Biochemist: A tyrosine, with its broad ring and polar tip, stands out at this site on the target, a carboxymuconolactone decarboxylase family protein from Pseudomonadota.

The target sequence is: MARTTALKPEQVPADSKPTLDAFTKNIGFTPNMMAAFAQSPIAFNAWATLLGSLSKTLDVKTRDSIGLAVSEVNGCNYCLTVHSFTAEHMAKLPADEIILARKGHANDPKRDAAVQFARKVT

The starting minibinder, 63 residues long, is: QSIMERAREKIREVREKHGDDPRAYLKLAMRFFDMAQEARLEGRDRDSDRYFDAGYMALEAAN

Predicted complex (target, then binder):
Amino acid sequence: MARTTALKPEQVPADSKPTLDAFTKNIGFTPNMMAAFAQSPIAFNAWATLLGSLSKTLDVKTRDSIGLAVSEVNGCNYCLTVHSFTAEHMAKLPADEIILARKGHANDPKRDAAVQFARKVT
Amino acid sequence: QSIMERAREKIREVREKHGDDPRAYLKLAMRFFDMAQEARLEGRDRDSDRYFDAGYMALEAAN
Repeated sequence: MARTTALKPEQVPADSKPTLDAFTKNIGFTPNMMAAFAQSPIAFNAWATLLGSLSKTLDVKTRDSIGLAVSEVNGCNYCLTVHSFTAEHMAKLPADEIILARKGHANDPKRDAAVQFARKVT
Repeated sequence: QSIMERAREKIREVREKHGDDPRAYLKLAMRFFDMAQEARLEGRDRDSDRYFDAGYMALEAAN
């Protein structure tokens, strides 16, 4: 049965723990929404694998643009807030490009193609 | 002490310890967003709104 409430780390399925522990170590605590996501180990681990693969193959501006587009489609305001912040302060994406990414577009043709593809498969 | 006063104190602590490092402000904001979610689940909607405000204030402090 799906759970709708965030769980403590010890209540997380065993198959999700290595992935969740890696995120917790990097962040410094376990966000409630992450622990809730981890209740679905197959989906959680697939998402984490995709994220790790994208970080190895795409530049940071493209990764954050994809994050914005996907978060918009999913309606995840938390994700939008985080990706908007990292896009602005870490990737140094201009404000107009952040708006485009949320709409599934980018000015750079390569980034635009990647963002449109990610949006369509979400 | 109000939620916003505690948030301002935590932001000052982050700036003193971590300077302008945007990761520190993001981590602080994520903690406040967790507190907002917990307050919402417990039916404390006003506290939840204040914790959301605190999270956004922490993000703005990175500028």

Structural biologist: Every structure and effect on binding here comes from computation, not experiment. The starting design has no reliably predicted position on the target.

Biochemist: True or false: changing the binder's arginine 31 to threonine, phenylalanine 33 to isoleucine and glutamate 38 to lysine would cost it some binding.

Structural biologist: True, binding is predicted to drop. All three sit in helix 2, but neither version docks convincingly, so contacts cannot explain the loss.

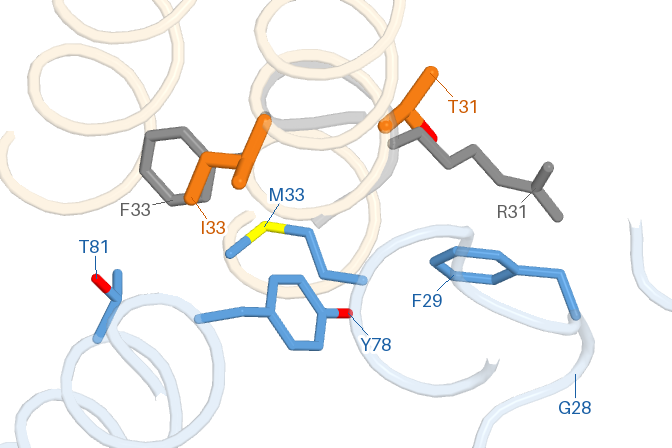
Binder arginine 31 to threonine and phenylalanine 33 to isoleucine, old side chains gray and new orange, with target Phe29, Met33 and Tyr78 in blue. In every panel, a dashed line is a polar contact in that particular model; only those that persist from model to model count as bonds in the text.

Biochemist: Is phenylalanine 33 to arginine, with leucine 59 to lysine, harmful or helpful?

Structural biologist: Harmful, the prediction suggests. Hydrophobic side chains in binder helices 2 and 3 become positively charged, and placement stays uncertain.

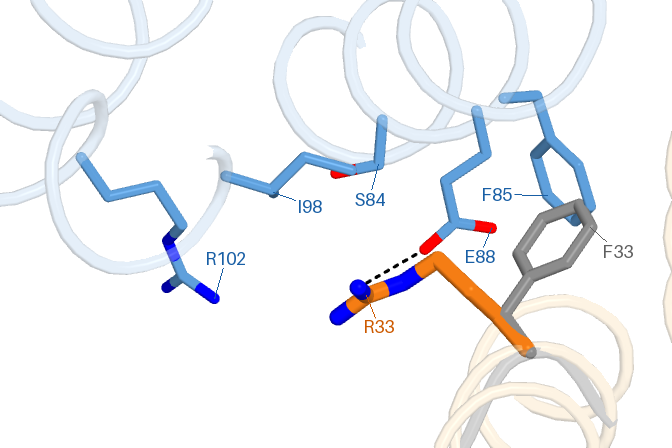
Binder phenylalanine 33 to arginine, with target Phe85 and Glu88, the old binder overlaid on the new pose.

Biochemist: With lysine 27 to arginine and asparagine 63 to phenylalanine, would you call the binder stronger or weaker?

Structural biologist: Weaker, as modelled. Helix 2 keeps its charge and the binder's tail gains a ring, with no dependable interface to interpret.

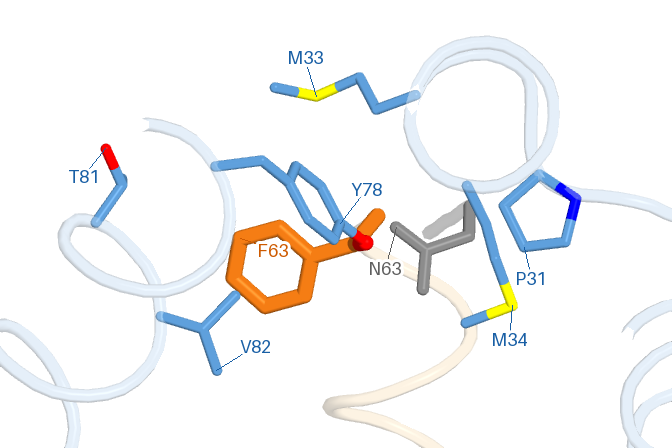
Binder asparagine 63 to phenylalanine, with target Pro31, Met33 and Tyr78, the old binder overlaid on the new pose.

Biochemist: Does tyrosine 56 to alanine, with alanine 62 to glutamate, bring stronger binding than the running best?

Structural biologist: No, predicted binding weakens. Binder helix 3 loses a ring and gains a charge, but the docking is too doubtful to show why that hurts.

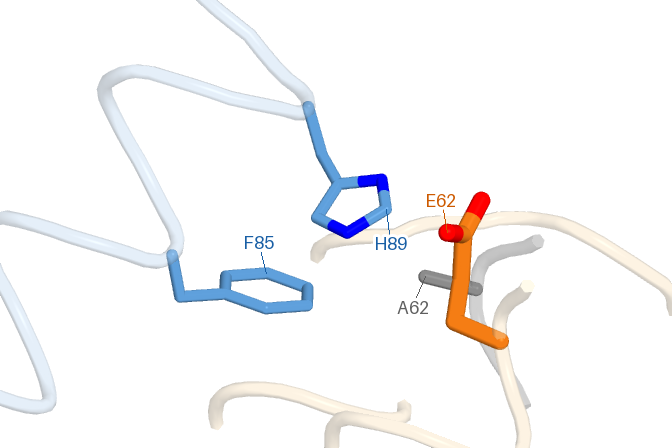
Binder alanine 62 to glutamate, with target Phe85 and His89.

Biochemist: Characterise the effect of lysine 27 to leucine.

Structural biologist: Neutral: computed binding is about the same. Trading charge for a hydrophobic group here in helix 2 leaves the binder's position unresolved.

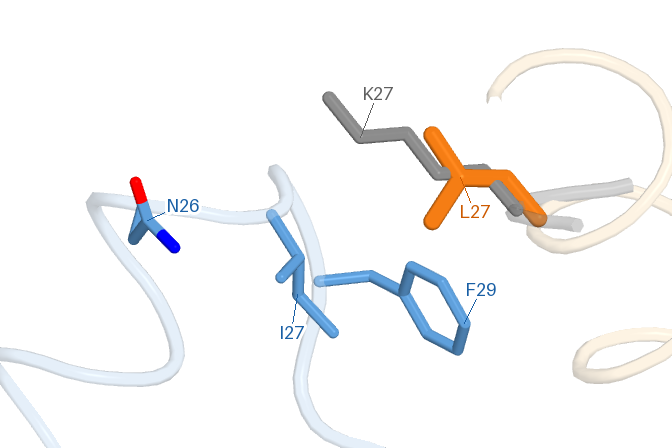
Binder lysine 27 to leucine, with target Asn26, Ile27 and Phe29.

Biochemist: True or false: leucine 26 to asparagine would cost some binding.

Structural biologist: True, by prediction. A polar amide replaces a hydrophobic side chain in binder helix 2, with no trustworthy contacts to compare.

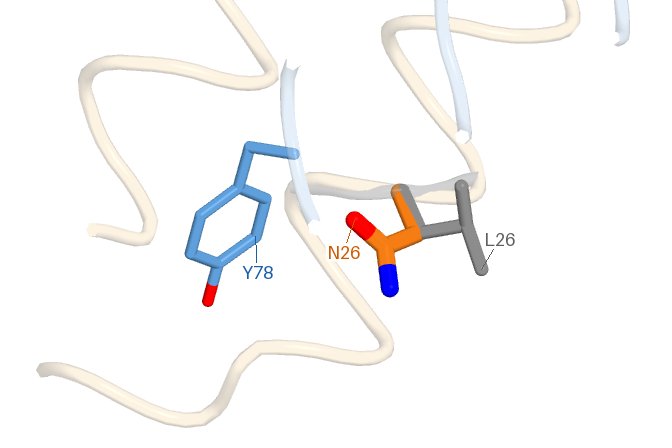
Binder leucine 26 to asparagine, with target Tyr78, the old binder overlaid on the new pose.

Biochemist: Is leucine 59 to alanine harmful or helpful?

Structural biologist: Harmful, as computed. Binder helix 3 loses hydrophobic surface, though what that surface meets is unclear in these designs.

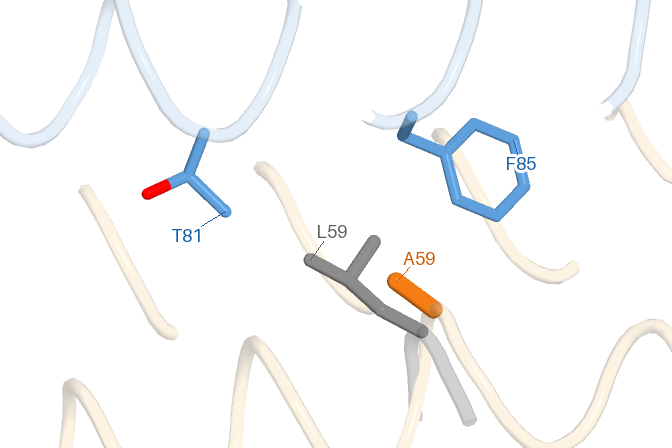
Binder leucine 59 to alanine, with target Thr81 and Phe85.

Biochemist: Would tyrosine 56 to proline, leucine 59 to methionine and asparagine 63 to leucine make a stronger or weaker binder?

Structural biologist: Weaker, in the prediction, and still without a settled position. Proline might distort binder helix 3, but this step doesn't isolate it. The starting design remains the running best.

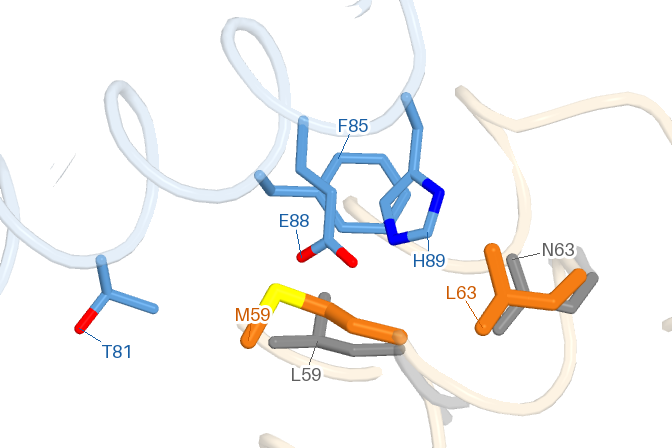
Binder leucine 59 to methionine and asparagine 63 to leucine, with target Thr81, Phe85 and His89.

Biochemist: Do proline 22 to alanine, alanine 29 to glycine and phenylalanine 33 to proline bring stronger binding?

Structural biologist: Yes, far stronger binding is predicted, and the binder now docks convincingly. Along its helix 2, Ala22 rests against target Phe85 and His89. The binder's Gly29 backbone hydrogen-bonds to target Tyr78, and binder Pro33 lies against that same tyrosine. Smaller residues at 29 and 33, a helical turn apart, plausibly make room for its ring, though no single edit can claim the credit. All three carry forward.

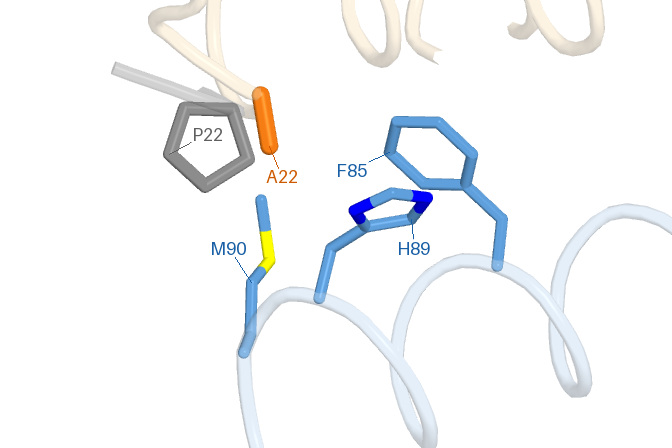
Binder proline 22 to alanine, with target Phe85, His89 and Met90.

Biochemist: Characterise the effect of leucine 26 to phenylalanine, lysine 27 to arginine and glutamate 42 to asparagine.

Structural biologist: Very unfavourable: predicted binding suffers badly, and the docking becomes uncertain. Beforehand, binder Leu26 nestles against target Phe85, Thr86 and Met90, while the other two only graze the target. An oversized ring at 26 is my suspect, although the edits come together.

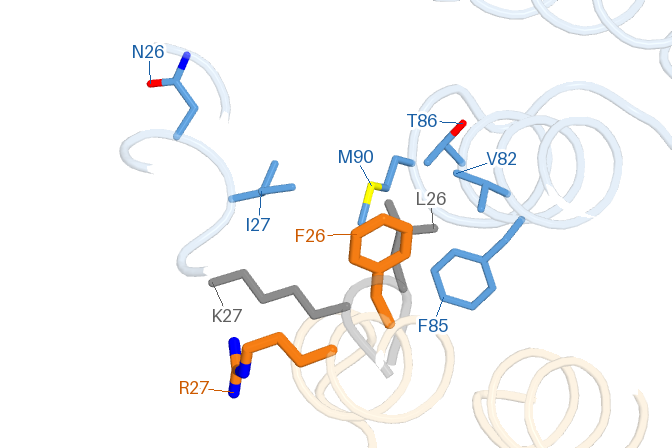
Binder leucine 26 to phenylalanine and lysine 27 to arginine, with target Ile27, Phe85, Thr86 and Met90.

Biochemist: True or false: leucine 59 to serine would cost some binding.

Structural biologist: True, a large loss is predicted. Binder Leu59 covers target Thr81, Val82 and Phe85. Small, polar serine presumably cannot replace that hydrophobic packing, and no clear binding arrangement survives.

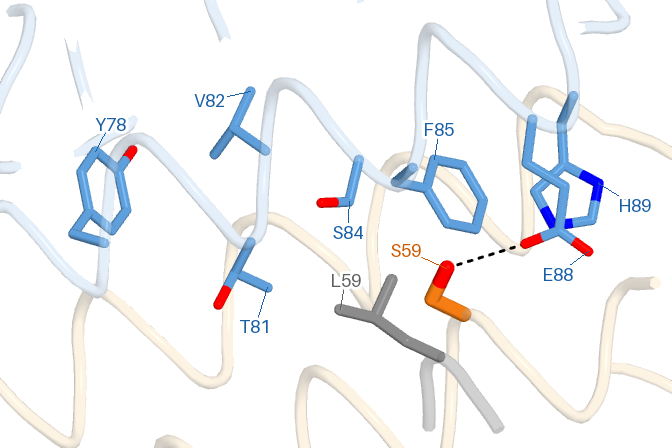
Binder leucine 59 to serine, with target Thr81, Val82 and Phe85.

Biochemist: Are alanine 22 to glycine, aspartate 34 to glutamate and leucine 41 to aspartate harmful or helpful?

Structural biologist: Very harmful, as modelled, with reliable docking gone. Binder Asp34 fits against target Phe29, Pro31 and Asn32, hydrogen-bonding to the last, so longer glutamate may overshoot. Glycine also removes the methyl group meeting target Phe85 and His89. Binder Leu41 has no consistent target contact, but aspartate there could destabilise helix 2.

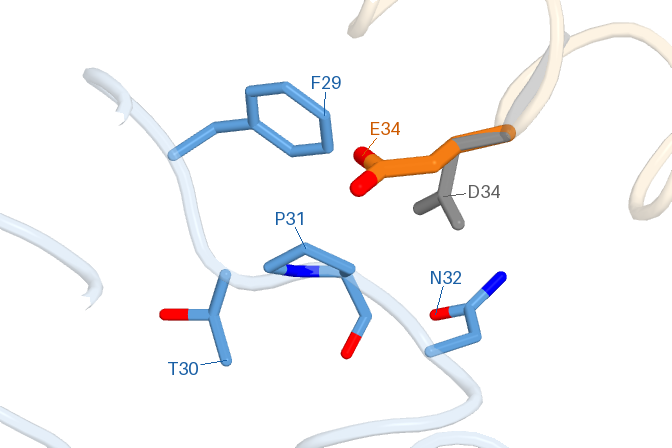
Binder aspartate 34 to glutamate, with target Phe29, Pro31 and Asn32, the variant overlaid on the earlier pose.

Biochemist: With aspartate 34 to asparagine and glutamine 37 to histidine, is the binder stronger or weaker?

Structural biologist: Weaker, by prediction. Binder Asn34 still meets target Phe29 and bonds to the backbone of Thr30 and Asn32, but lacks aspartate's packing on Pro31 and Asn32 and its bond to Asn32's side chain. Binder Gln37 only brushes target Asn32 and Met33, whereas histidine engages target Thr4, Thr5 and Ala6. Binder Tyr25 also leaves target Phe85. New contacts needn't mean a better fit.

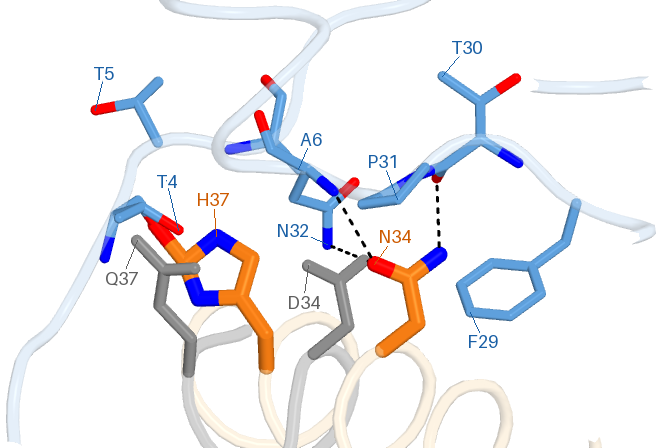
Binder aspartate 34 to asparagine and glutamine 37 to histidine, with target Thr4, Ala6, Phe29 and Asn32.

Biochemist: Does proline 33 to tyrosine improve on the running best?

Structural biologist: No, predicted binding weakens sharply, and the binder loses its defined position. Compact Pro33 on the binder sits against target Tyr78, and a large ring probably crowds that space. That could also be a problem with the original phenylalanine.

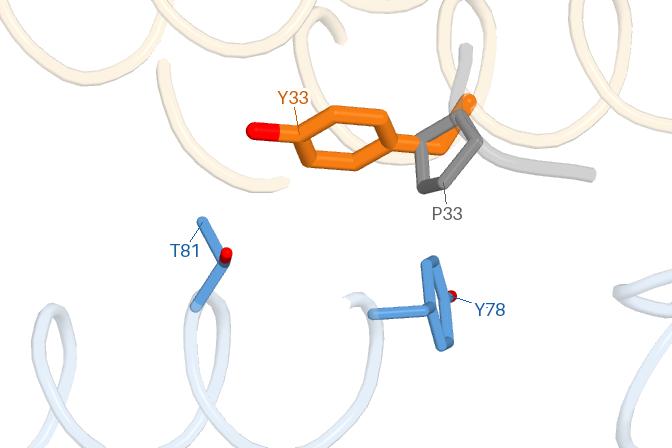
Binder proline 33 to tyrosine, with target Tyr78 and Thr81.

Biochemist: Characterise the effect of alanine 22 to glutamate, glycine 55 to leucine and alanine 62 to valine.

Structural biologist: Strongly unfavourable in the prediction, leaving no credible docking. In the running best, binder Ala22 and Ala62 touch target Phe85, and the binder's Gly55 backbone, in helix 3, hydrogen-bonds to target Tyr78. Each edit adds bulk at a close approach, so any could push the surfaces apart.

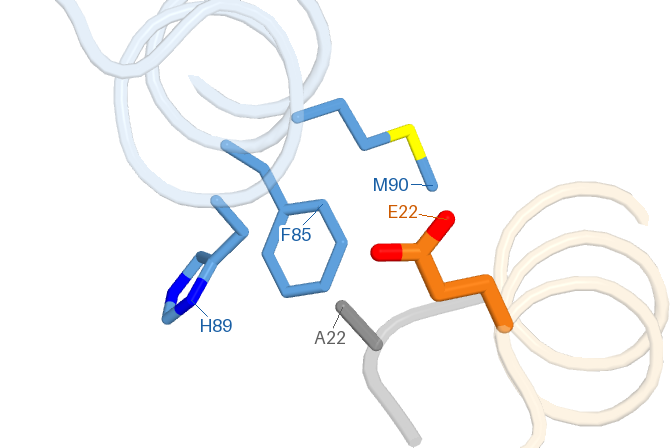
Binder alanine 22 to glutamate, with target Phe85, His89 and Met90, the variant overlaid on the earlier pose.

Biochemist: True or false: leucine 59 to phenylalanine would cost some binding.

Structural biologist: True, computed binding falls steeply and placement becomes doubtful. Phenylalanine is hydrophobic too, yet fares badly, like serine. The target patch of Thr81, Val82 and Phe85 seems to need leucine's size and shape.

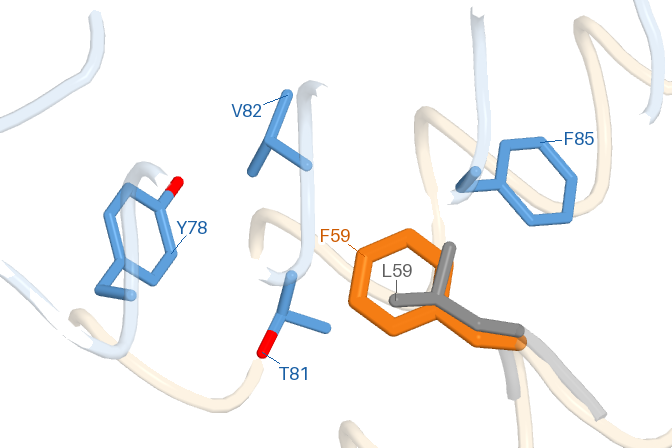
Binder leucine 59 to phenylalanine, with target Thr81, Val82 and Phe85.

Biochemist: Is tyrosine 25 to tryptophan, with proline 33 to tyrosine, harmful or helpful?

Structural biologist: Very harmful, the prediction says. Binder Tyr25 and Pro33 touch target Phe85 and Tyr78 respectively, while the variant has no dependable interface. The edit at 33 is damaging alone, and tryptophan doesn't rescue it.

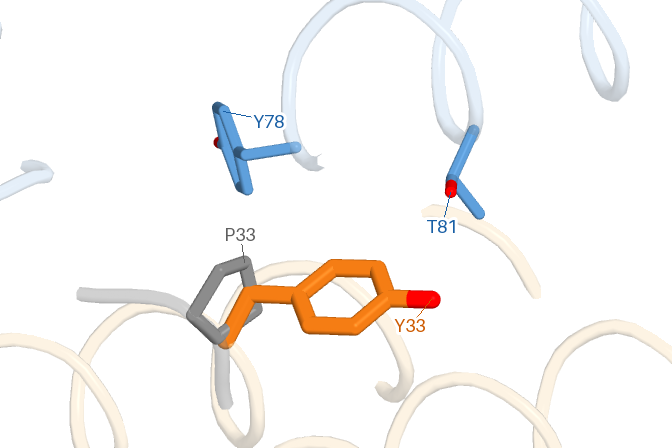
Binder proline 33 to tyrosine, with target Tyr78 and Thr81.

Biochemist: Would glutamate 38 to threonine and alanine 62 to tyrosine give a stronger or weaker binder?

Structural biologist: Stronger, as modelled. Binder Thr38 keeps glutamate's hydrogen bond to target Asn32, without the packing. Binder Tyr62 retains alanine's contact with target Phe85 and reaches His89 too, plausibly because a ring suits those aromatic neighbours. Meanwhile binder Ala22 loses target His89, and binder Tyr25 loses target Phe85. Either edit could supply the gain, and both join the running best.

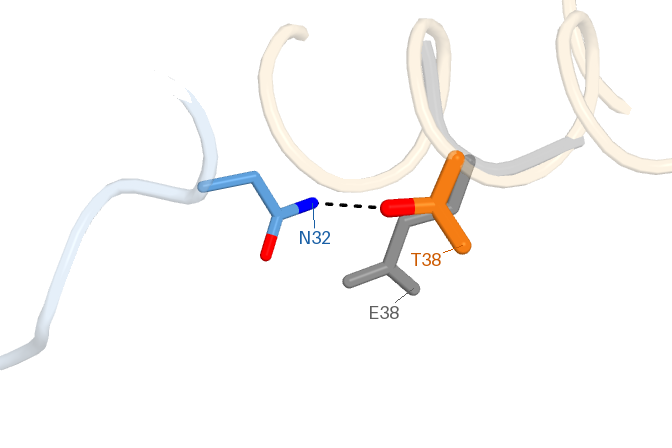
Binder glutamate 38 to threonine, with target Asn32.

Biochemist: Does aspartate 34 to asparagine, alone, bring stronger binding than this running best?

Structural biologist: Yes, stronger binding is predicted, and the edit stays. Binder Asn34 preserves the packing on target Phe29, Pro31 and Asn32 and the bonds to Asn32, and its own backbone now bonds to Asn32 too. Binder Arg31 gains a hydrogen bond to target Gly28's backbone, as does binder Gln37 to target Asn32. An amide both donates and accepts hydrogen bonds, which may suit this stretch. The earlier loss with asparagine may therefore reflect the accompanying histidine, or the different residues at binder positions 38 and 62.

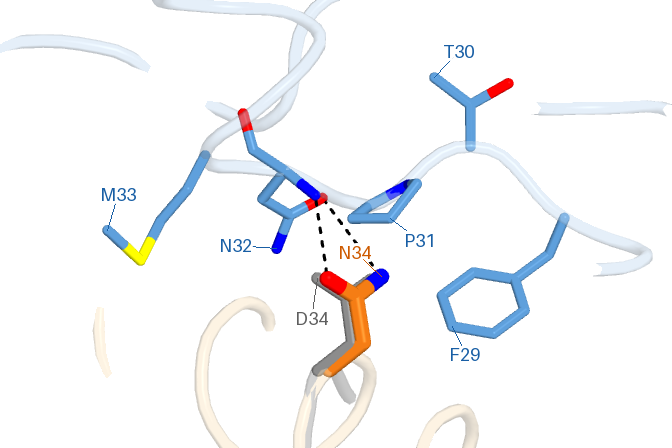
Binder aspartate 34 to asparagine, with target Phe29, Pro31 and Asn32.

Biochemist: Which design is best overall?

Structural biologist: That one, predicted to bind far better than the start, with a confidently modelled interface. Its edits give it Ala22, Gly29, Pro33, Asn34, Thr38 and Tyr62.

Its sequence is: QSIMERAREKIREVREKHGDDARAYLKLGMRFPNMAQTARLEGRDRDSDRYFDAGYMALEAYN

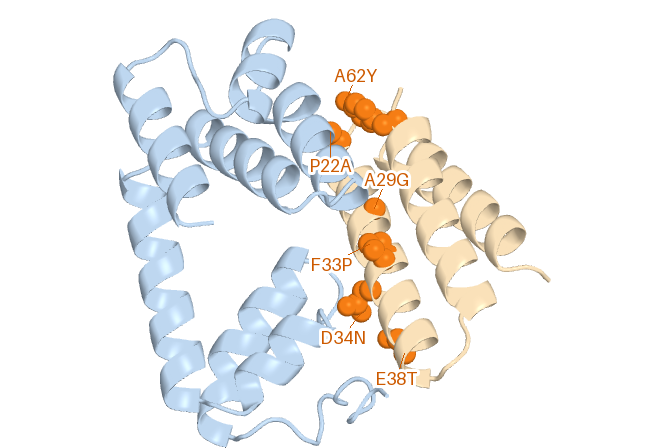
The whole final complex, target pale blue and binder pale orange, with side chains that differ from the start as orange spheres.

Biochemist: So what does this target want from a binder?

Structural biologist: The predictions favour room for target Tyr78 between binder helices 2 and 3. On the binder, that means glycines at 29 and 55 offering backbone hydrogen bonds, with compact Pro33 and aromatic Phe52 and Tyr56 around the ring.

Around target Phe85, they favour fitted hydrophobic packing from binder Leu26, Leu59, small Ala22 and Tyr62, which also reaches target His89. Target Asn32 is best served by neutral hydrogen-bonding partners, binder Asn34, Gln37 and Thr38. Binder Arg23, Lys27, Met30 and Arg31 line the target stretch from Asn26 to Phe29.

The predictions argue most directly against tyrosine at binder position 33 and against much smaller or aromatic replacements for Leu59. Less certainly, since those edits come in groups, they discourage a ring at 26, glutamate at 34, histidine at 37 and added bulk at 22 or 55.